The target is a Nudix hydrolase domain-containing protein from Candidatus Daviesbacteria, possibly just one domain of it. The site is a largely hydrophobic patch of strands and adjoining loops, with several glutamates around its rim.

Target sequence: MNLKRLPFEEFKSIYSKVPRLCVDLIVQKDNGIVLIKRAIEPSLGKWHFPGGTVLLGESLEDTIHRIAKEELNIKVSIEKLLGYMEFFKTGIKSFGNEASGESVSIAFLTHYQGGKMQGGVQGHELEIFNAIPEGMVEEQAIFLKNTLGFKGL

The starting design is a helical minibinder of 75 residues: GDEEEEEEIFEEMREYLIYIKGKLEQALEKGFIDKEQFKELFKVIVKRINRYIIRILKEMGSPSAEKLEEIVKNN

Binder helix 1 lies along target Val18, Pro19, Leu21 and Leu56, while helix 2 crosses target Tyr84, Glu86, Val104 and Ile106. All structures and outcomes here are computed, not measured. Each mutant is compared with the parent, meaning the best design so far, and residues belong to the binder unless marked as the target's.

## Ile33 to Val, Leu41 to Phe

Predicted binding after Ile33 to Val and Leu41 to Phe remains comparable. In the loop, Val33 keeps the contact with target Leu81. On helix 2, Phe41 adds target Leu21 and Val104 to the leucine's Tyr84 and Ile106, but Glu40 stops packing against target Tyr84. Neither substitution is kept.

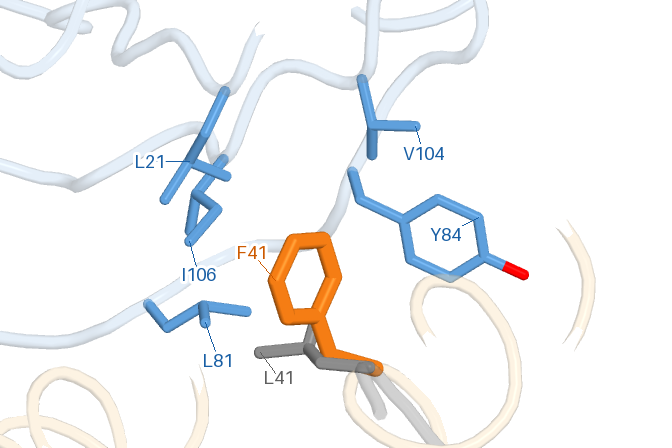
Leu41 to Phe, with the old side chain gray, the new one orange, and target Leu21, Tyr84, Val104 and Ile106 blue. In every panel, a dashed line is a polar contact in that particular model; the description keeps to bonds found in a majority of the models.

## Gln26 to Met

The prediction for Gln26 to Met is that binding is flat. This helix 1 side chain goes from grazing target Ser59 to resting against it, but a small polar partner probably offers methionine little. The parent stays.

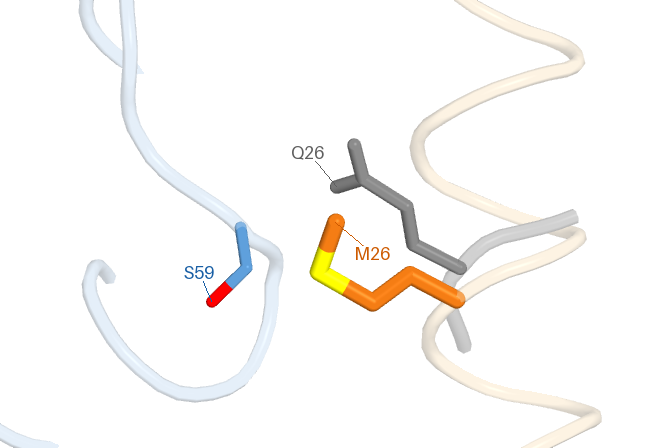
Gln26 to Met beside target Ser59.

## Lys47 to Arg, Ile49 to Val

With Lys47 to Arg and Ile49 to Val, modelled affinity probably rises above the parent's. On helix 2, Lys47 has no stable partner, whereas Arg47 forms a salt bridge with target Glu86. Val49 gives up target Pro19 and only brushes Val18. The bridge is a plausible cause, though this mutant cannot separate the substitutions. Both carry forward.

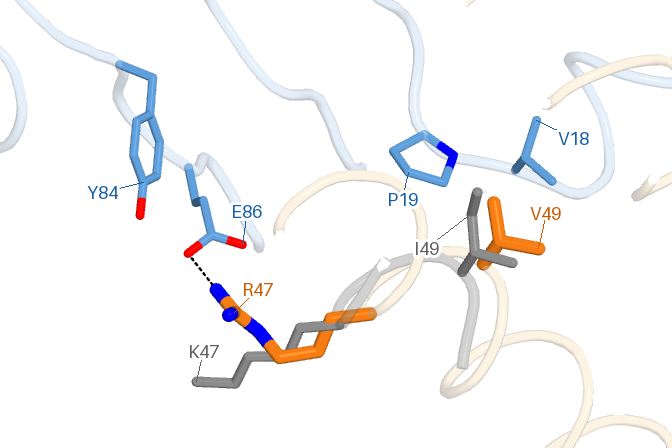
Lys47 to Arg and Ile49 to Val with target Val18, Pro19, Tyr84 and Glu86.

## Val44 to Ile

Val44 to Ile is expected to come out behind the parent. Valine, on helix 2, nestles against target Tyr84, Glu86 and Val104, and with isoleucine the binder cannot be placed reliably. There may be no room for the extra carbon, and Val44 stays.

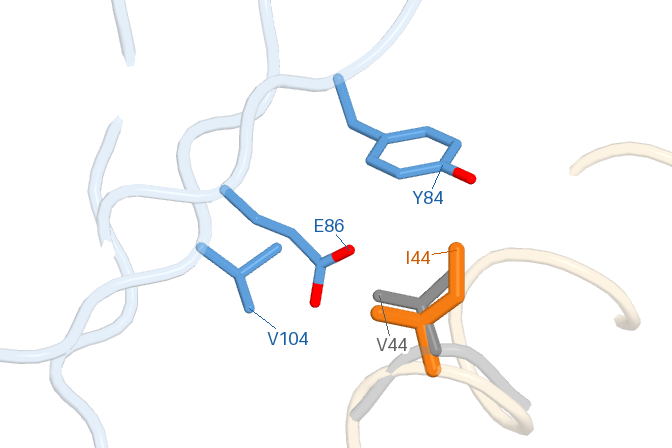
Val44 to Ile among target Tyr84, Glu86 and Val104.

## Lys21 to Tyr, Gly22 to Leu

Computed binding deteriorates after Lys21 to Tyr and Gly22 to Leu. Neither original helix 1 residue holds a lasting target contact, and the mutant's docking is uncertain, so contacts don't explain the loss. Both are dropped.

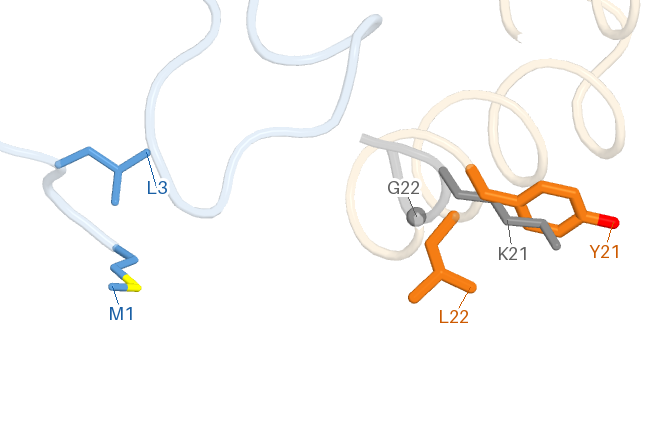
Lys21 to Tyr and Gly22 to Leu with target Met1 and Leu3.

## Leu41 to Ile, Val44 to Ala

For Leu41 to Ile with Val44 to Ala, predicted binding is down. The original pair covers target Tyr84, Glu86, Val104 and Ile106, and the mutant yields no trustworthy complex. Either the altered branching or the smaller alanine could spoil that fit. The parent stands.

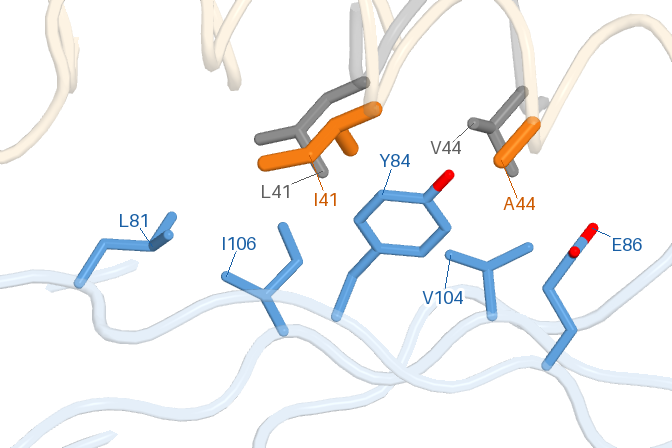
Leu41 to Ile and Val44 to Ala with target Tyr84, Glu86, Val104 and Ile106.

## Tyr19 to Trp

The Tyr19 to Trp mutant's computed affinity probably exceeds the parent's. In the parent, this helix 1 tyrosine leans on target Phe11. Tryptophan instead lies against target Leu21, Val54 and Leu56 and hydrogen-bonds to the Leu56 backbone. The larger ring seems to suit this hydrophobic patch, and Trp19 is kept.

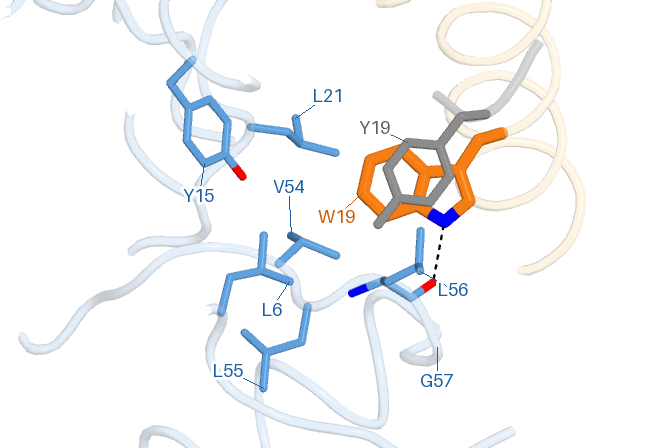
Tyr19 to Trp near target Leu21, Val54, Leu55 and Leu56.

## Arg47 to Leu

Arg47 to Leu is predicted to finish behind the parent. Leucine loses the salt bridge to target Glu86 and finds no replacement, while Arg48 slips off target Val104. This suggests the acidic rim prefers arginine here, and Arg47 remains.

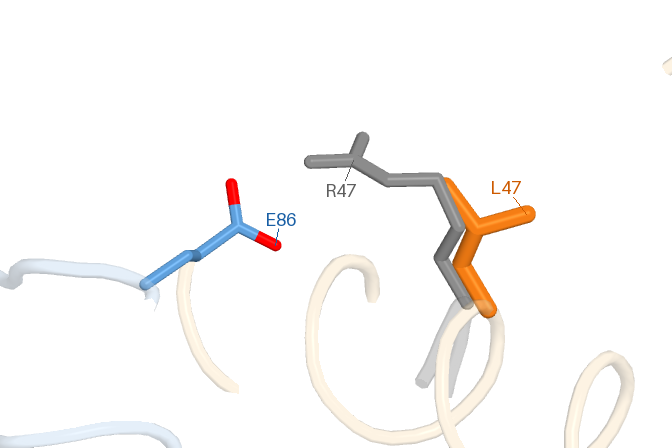
Arg47 to Leu beside target Glu86.

## Phe32 to His, Val49 to Arg

Modelled binding after Phe32 to His and Val49 to Arg deteriorates sharply. In the loop, His32 retains target Ile78 and the backbone hydrogen bond to target Leu81, but loses target Glu61. Arg49 abandons the contact that valine makes with target Pro19 in this parent. Both substitutions make a hydrophobic position more polar, so either could be responsible. Neither is kept.

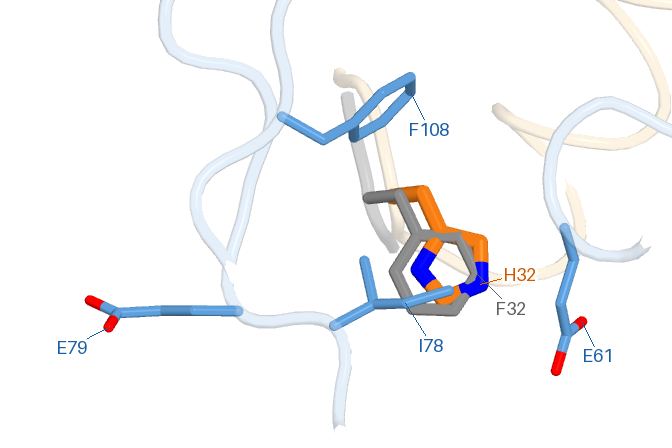
Phe32 to His with target Glu61, Ile78, Glu79 and Phe108.

## Trp19 to Gln, Leu41 to Phe

The call for Trp19 to Gln with Leu41 to Phe is flat predicted binding. Gln19 loses the ring's packing and hydrogen bond, only skimming target Leu56, while Phe41 again adds target Leu21 and Val104. A gain may offset a loss, though Phe41 brought no evident benefit in its earlier pairing. The parent is unchanged.

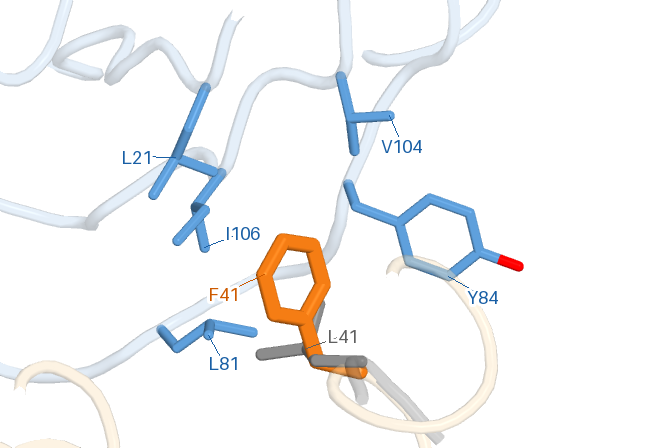
Leu41 to Phe among target Leu21, Tyr84, Val104 and Ile106.

## Leu41 to Val

With Leu41 to Val, predicted affinity probably climbs above the parent's. Valine keeps target Ile106 but lets go of Tyr84. Glu40 also loses its hydrogen bond to that tyrosine, and Tyr16 and Val49 lose packing against target Pro19. These losses don't explain the improvement, but Val41 carries forward.

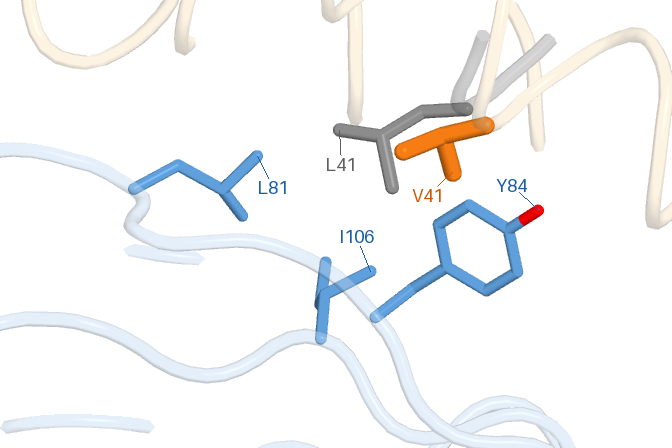
Leu41 to Val with target Leu81, Tyr84 and Ile106.

## Met60 to Leu

Met60 to Leu is expected to come out level with the parent. Neither residue engages the target from this end of helix 2. The Arg47 bridge to target Glu86, which comes and goes between models, reappears. Met60 stays.

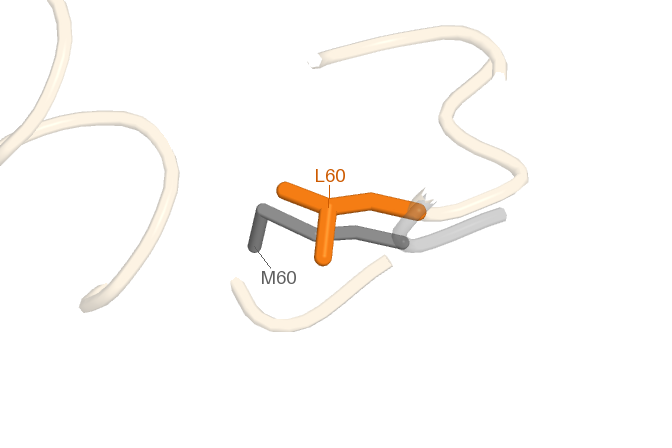
Met60 to Leu, with no target residue close enough to draw.

## Lys43 to Arg

Computed binding after Lys43 to Arg stays comparable. Neither side chain finds a consistent target partner from helix 2, although Glu40 regains its hydrogen bond to target Tyr84 and Arg47 its bridge. Lys43 is retained.

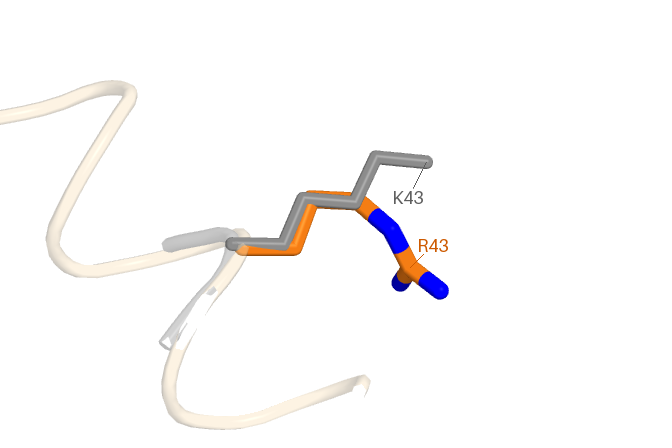
Lys43 to Arg, with no target residue within drawing range.

## Met13 to Gln, Ile45 to Met

For Met13 to Gln with Ile45 to Met, predicted binding is up. On helix 1, Gln13 trades packing against target Val18 for a hydrogen bond to the target Lys17 backbone. On helix 2, Met45 keeps target Val104 and also reaches Leu21, plausibly through its longer, flexible chain. Val49 and Tyr52 regain target Pro19. The credit can't be divided, and both substitutions join the parent.

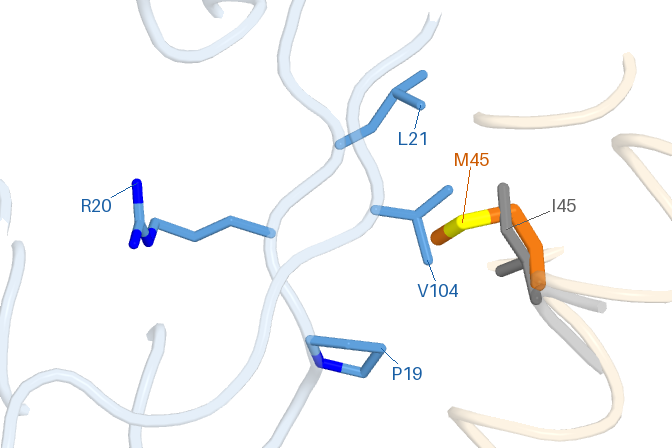
Ile45 to Met with target Pro19, Arg20, Leu21 and Val104.

## Tyr52 to Phe

The Tyr52 to Phe mutant's modelled affinity probably stays level with the parent's. This helix 2 ring still covers target Ser16 through Pro19 and Glu102, but loses its hydrogen bond to the Glu102 backbone. The hydroxyl may be dispensable, or new Arg48 hydrogen bonds to the backbone of target Phe87 and Ser103 may compensate. Tyr52 stays.

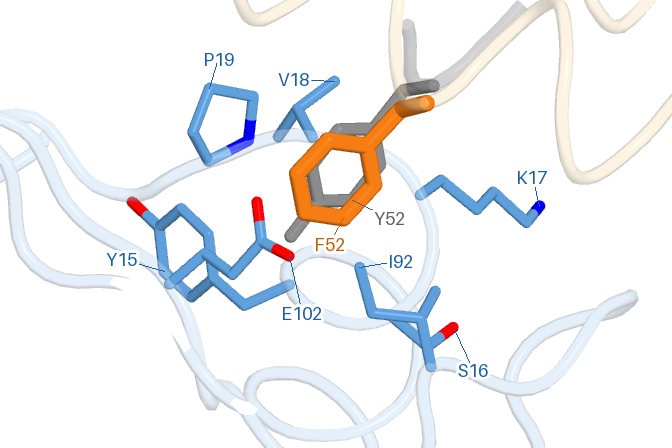
Tyr52 to Phe near target Ser16, Lys17, Val18, Pro19 and Glu102.

## Val44 to Asn, Tyr52 to Leu

Val44 to Asn with Tyr52 to Leu is predicted to land far behind the parent. Asn44 hydrogen-bonds to target Glu86 but loses Val104. Leu52 loses target Ser16 and Glu102 while picking up Ser100, and Met45 leaves target Leu21. Burying a polar amide, removing the ring, or both could be costly. The pair is discarded.

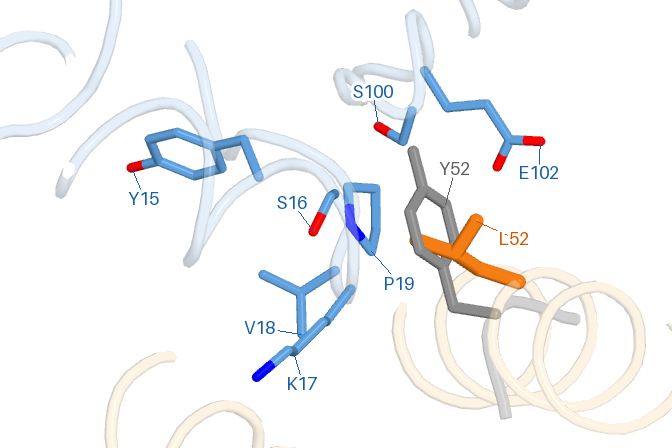
Tyr52 to Leu with target Ser16 through Pro19, Ser100 and Glu102.

## Ala65 to Gly

Predicted binding after Ala65 to Gly is much the same. This helix 3 position has no regular contact with the target in either form, and the parent keeps alanine.

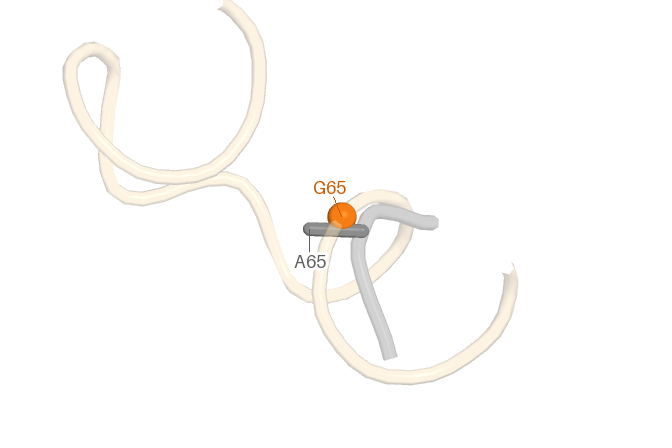
Ala65 to Gly, with no target residue near enough to show.

## Ile20 to Val

For Ile20 to Val, computed binding is flat. The shorter helix 1 side chain nearly loses target Leu21, but Trp19 picks up that contact, perhaps making up the difference. Ile20 stays.

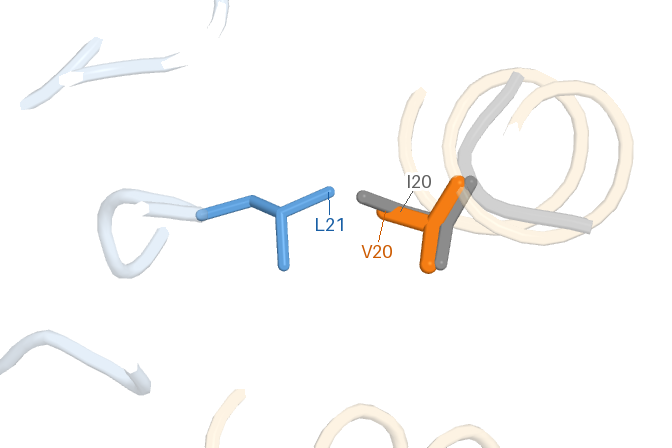
Ile20 to Val beside target Leu21.

## The resulting design

The best design overall is: GDEEEEEEIFEEQREYLIWIKGKLEQALEKGFIDKEQFKEVFKVMVRRVNRYIIRILKEMGSPSAEKLEEIVKNN

It carries Met13 to Gln, Tyr19 to Trp, Leu41 to Val, Ile45 to Met, Lys47 to Arg and Ile49 to Val. Its predicted binding is far better than the starting design's, and its interface is modelled with confidence.

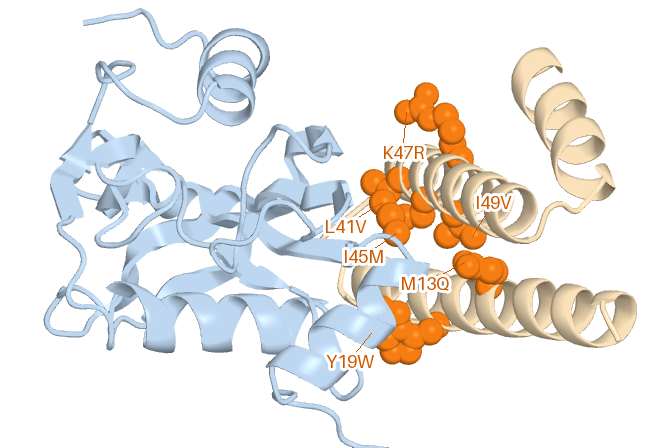
The final complex, with the target pale blue, the binder pale orange, and side chains that differ from the start as orange spheres.

## What this target wants

The predictions favor a closely fitted hydrophobic center, with Val41, Val44 and Met45 over target Leu21, Tyr84, Val104 and Ile106. More bulk is not automatically better: valine beats leucine at 41 and isoleucine at 44.

Around that center they favor aromatic rings: Trp19 by target Val54 to Leu56, Phe32 by target Ile78, and tyrosine or phenylalanine at 52 over target Ser16 to Pro19. At the rim, Arg47 pairs with target Glu86. Tyr16 on target Pro19 and Arg48 between target Glu86 and Glu102 also carry the interface, though neither is varied.

The models argue against enlarging Val44 or replacing Arg47 with leucine. More tentatively, since the evidence comes from paired substitutions, they favor Gln13 and disfavor polar residues at 32, 44 and 49, alanine at 44, loss of the ring at 52, and bulky residues at 21 and 22.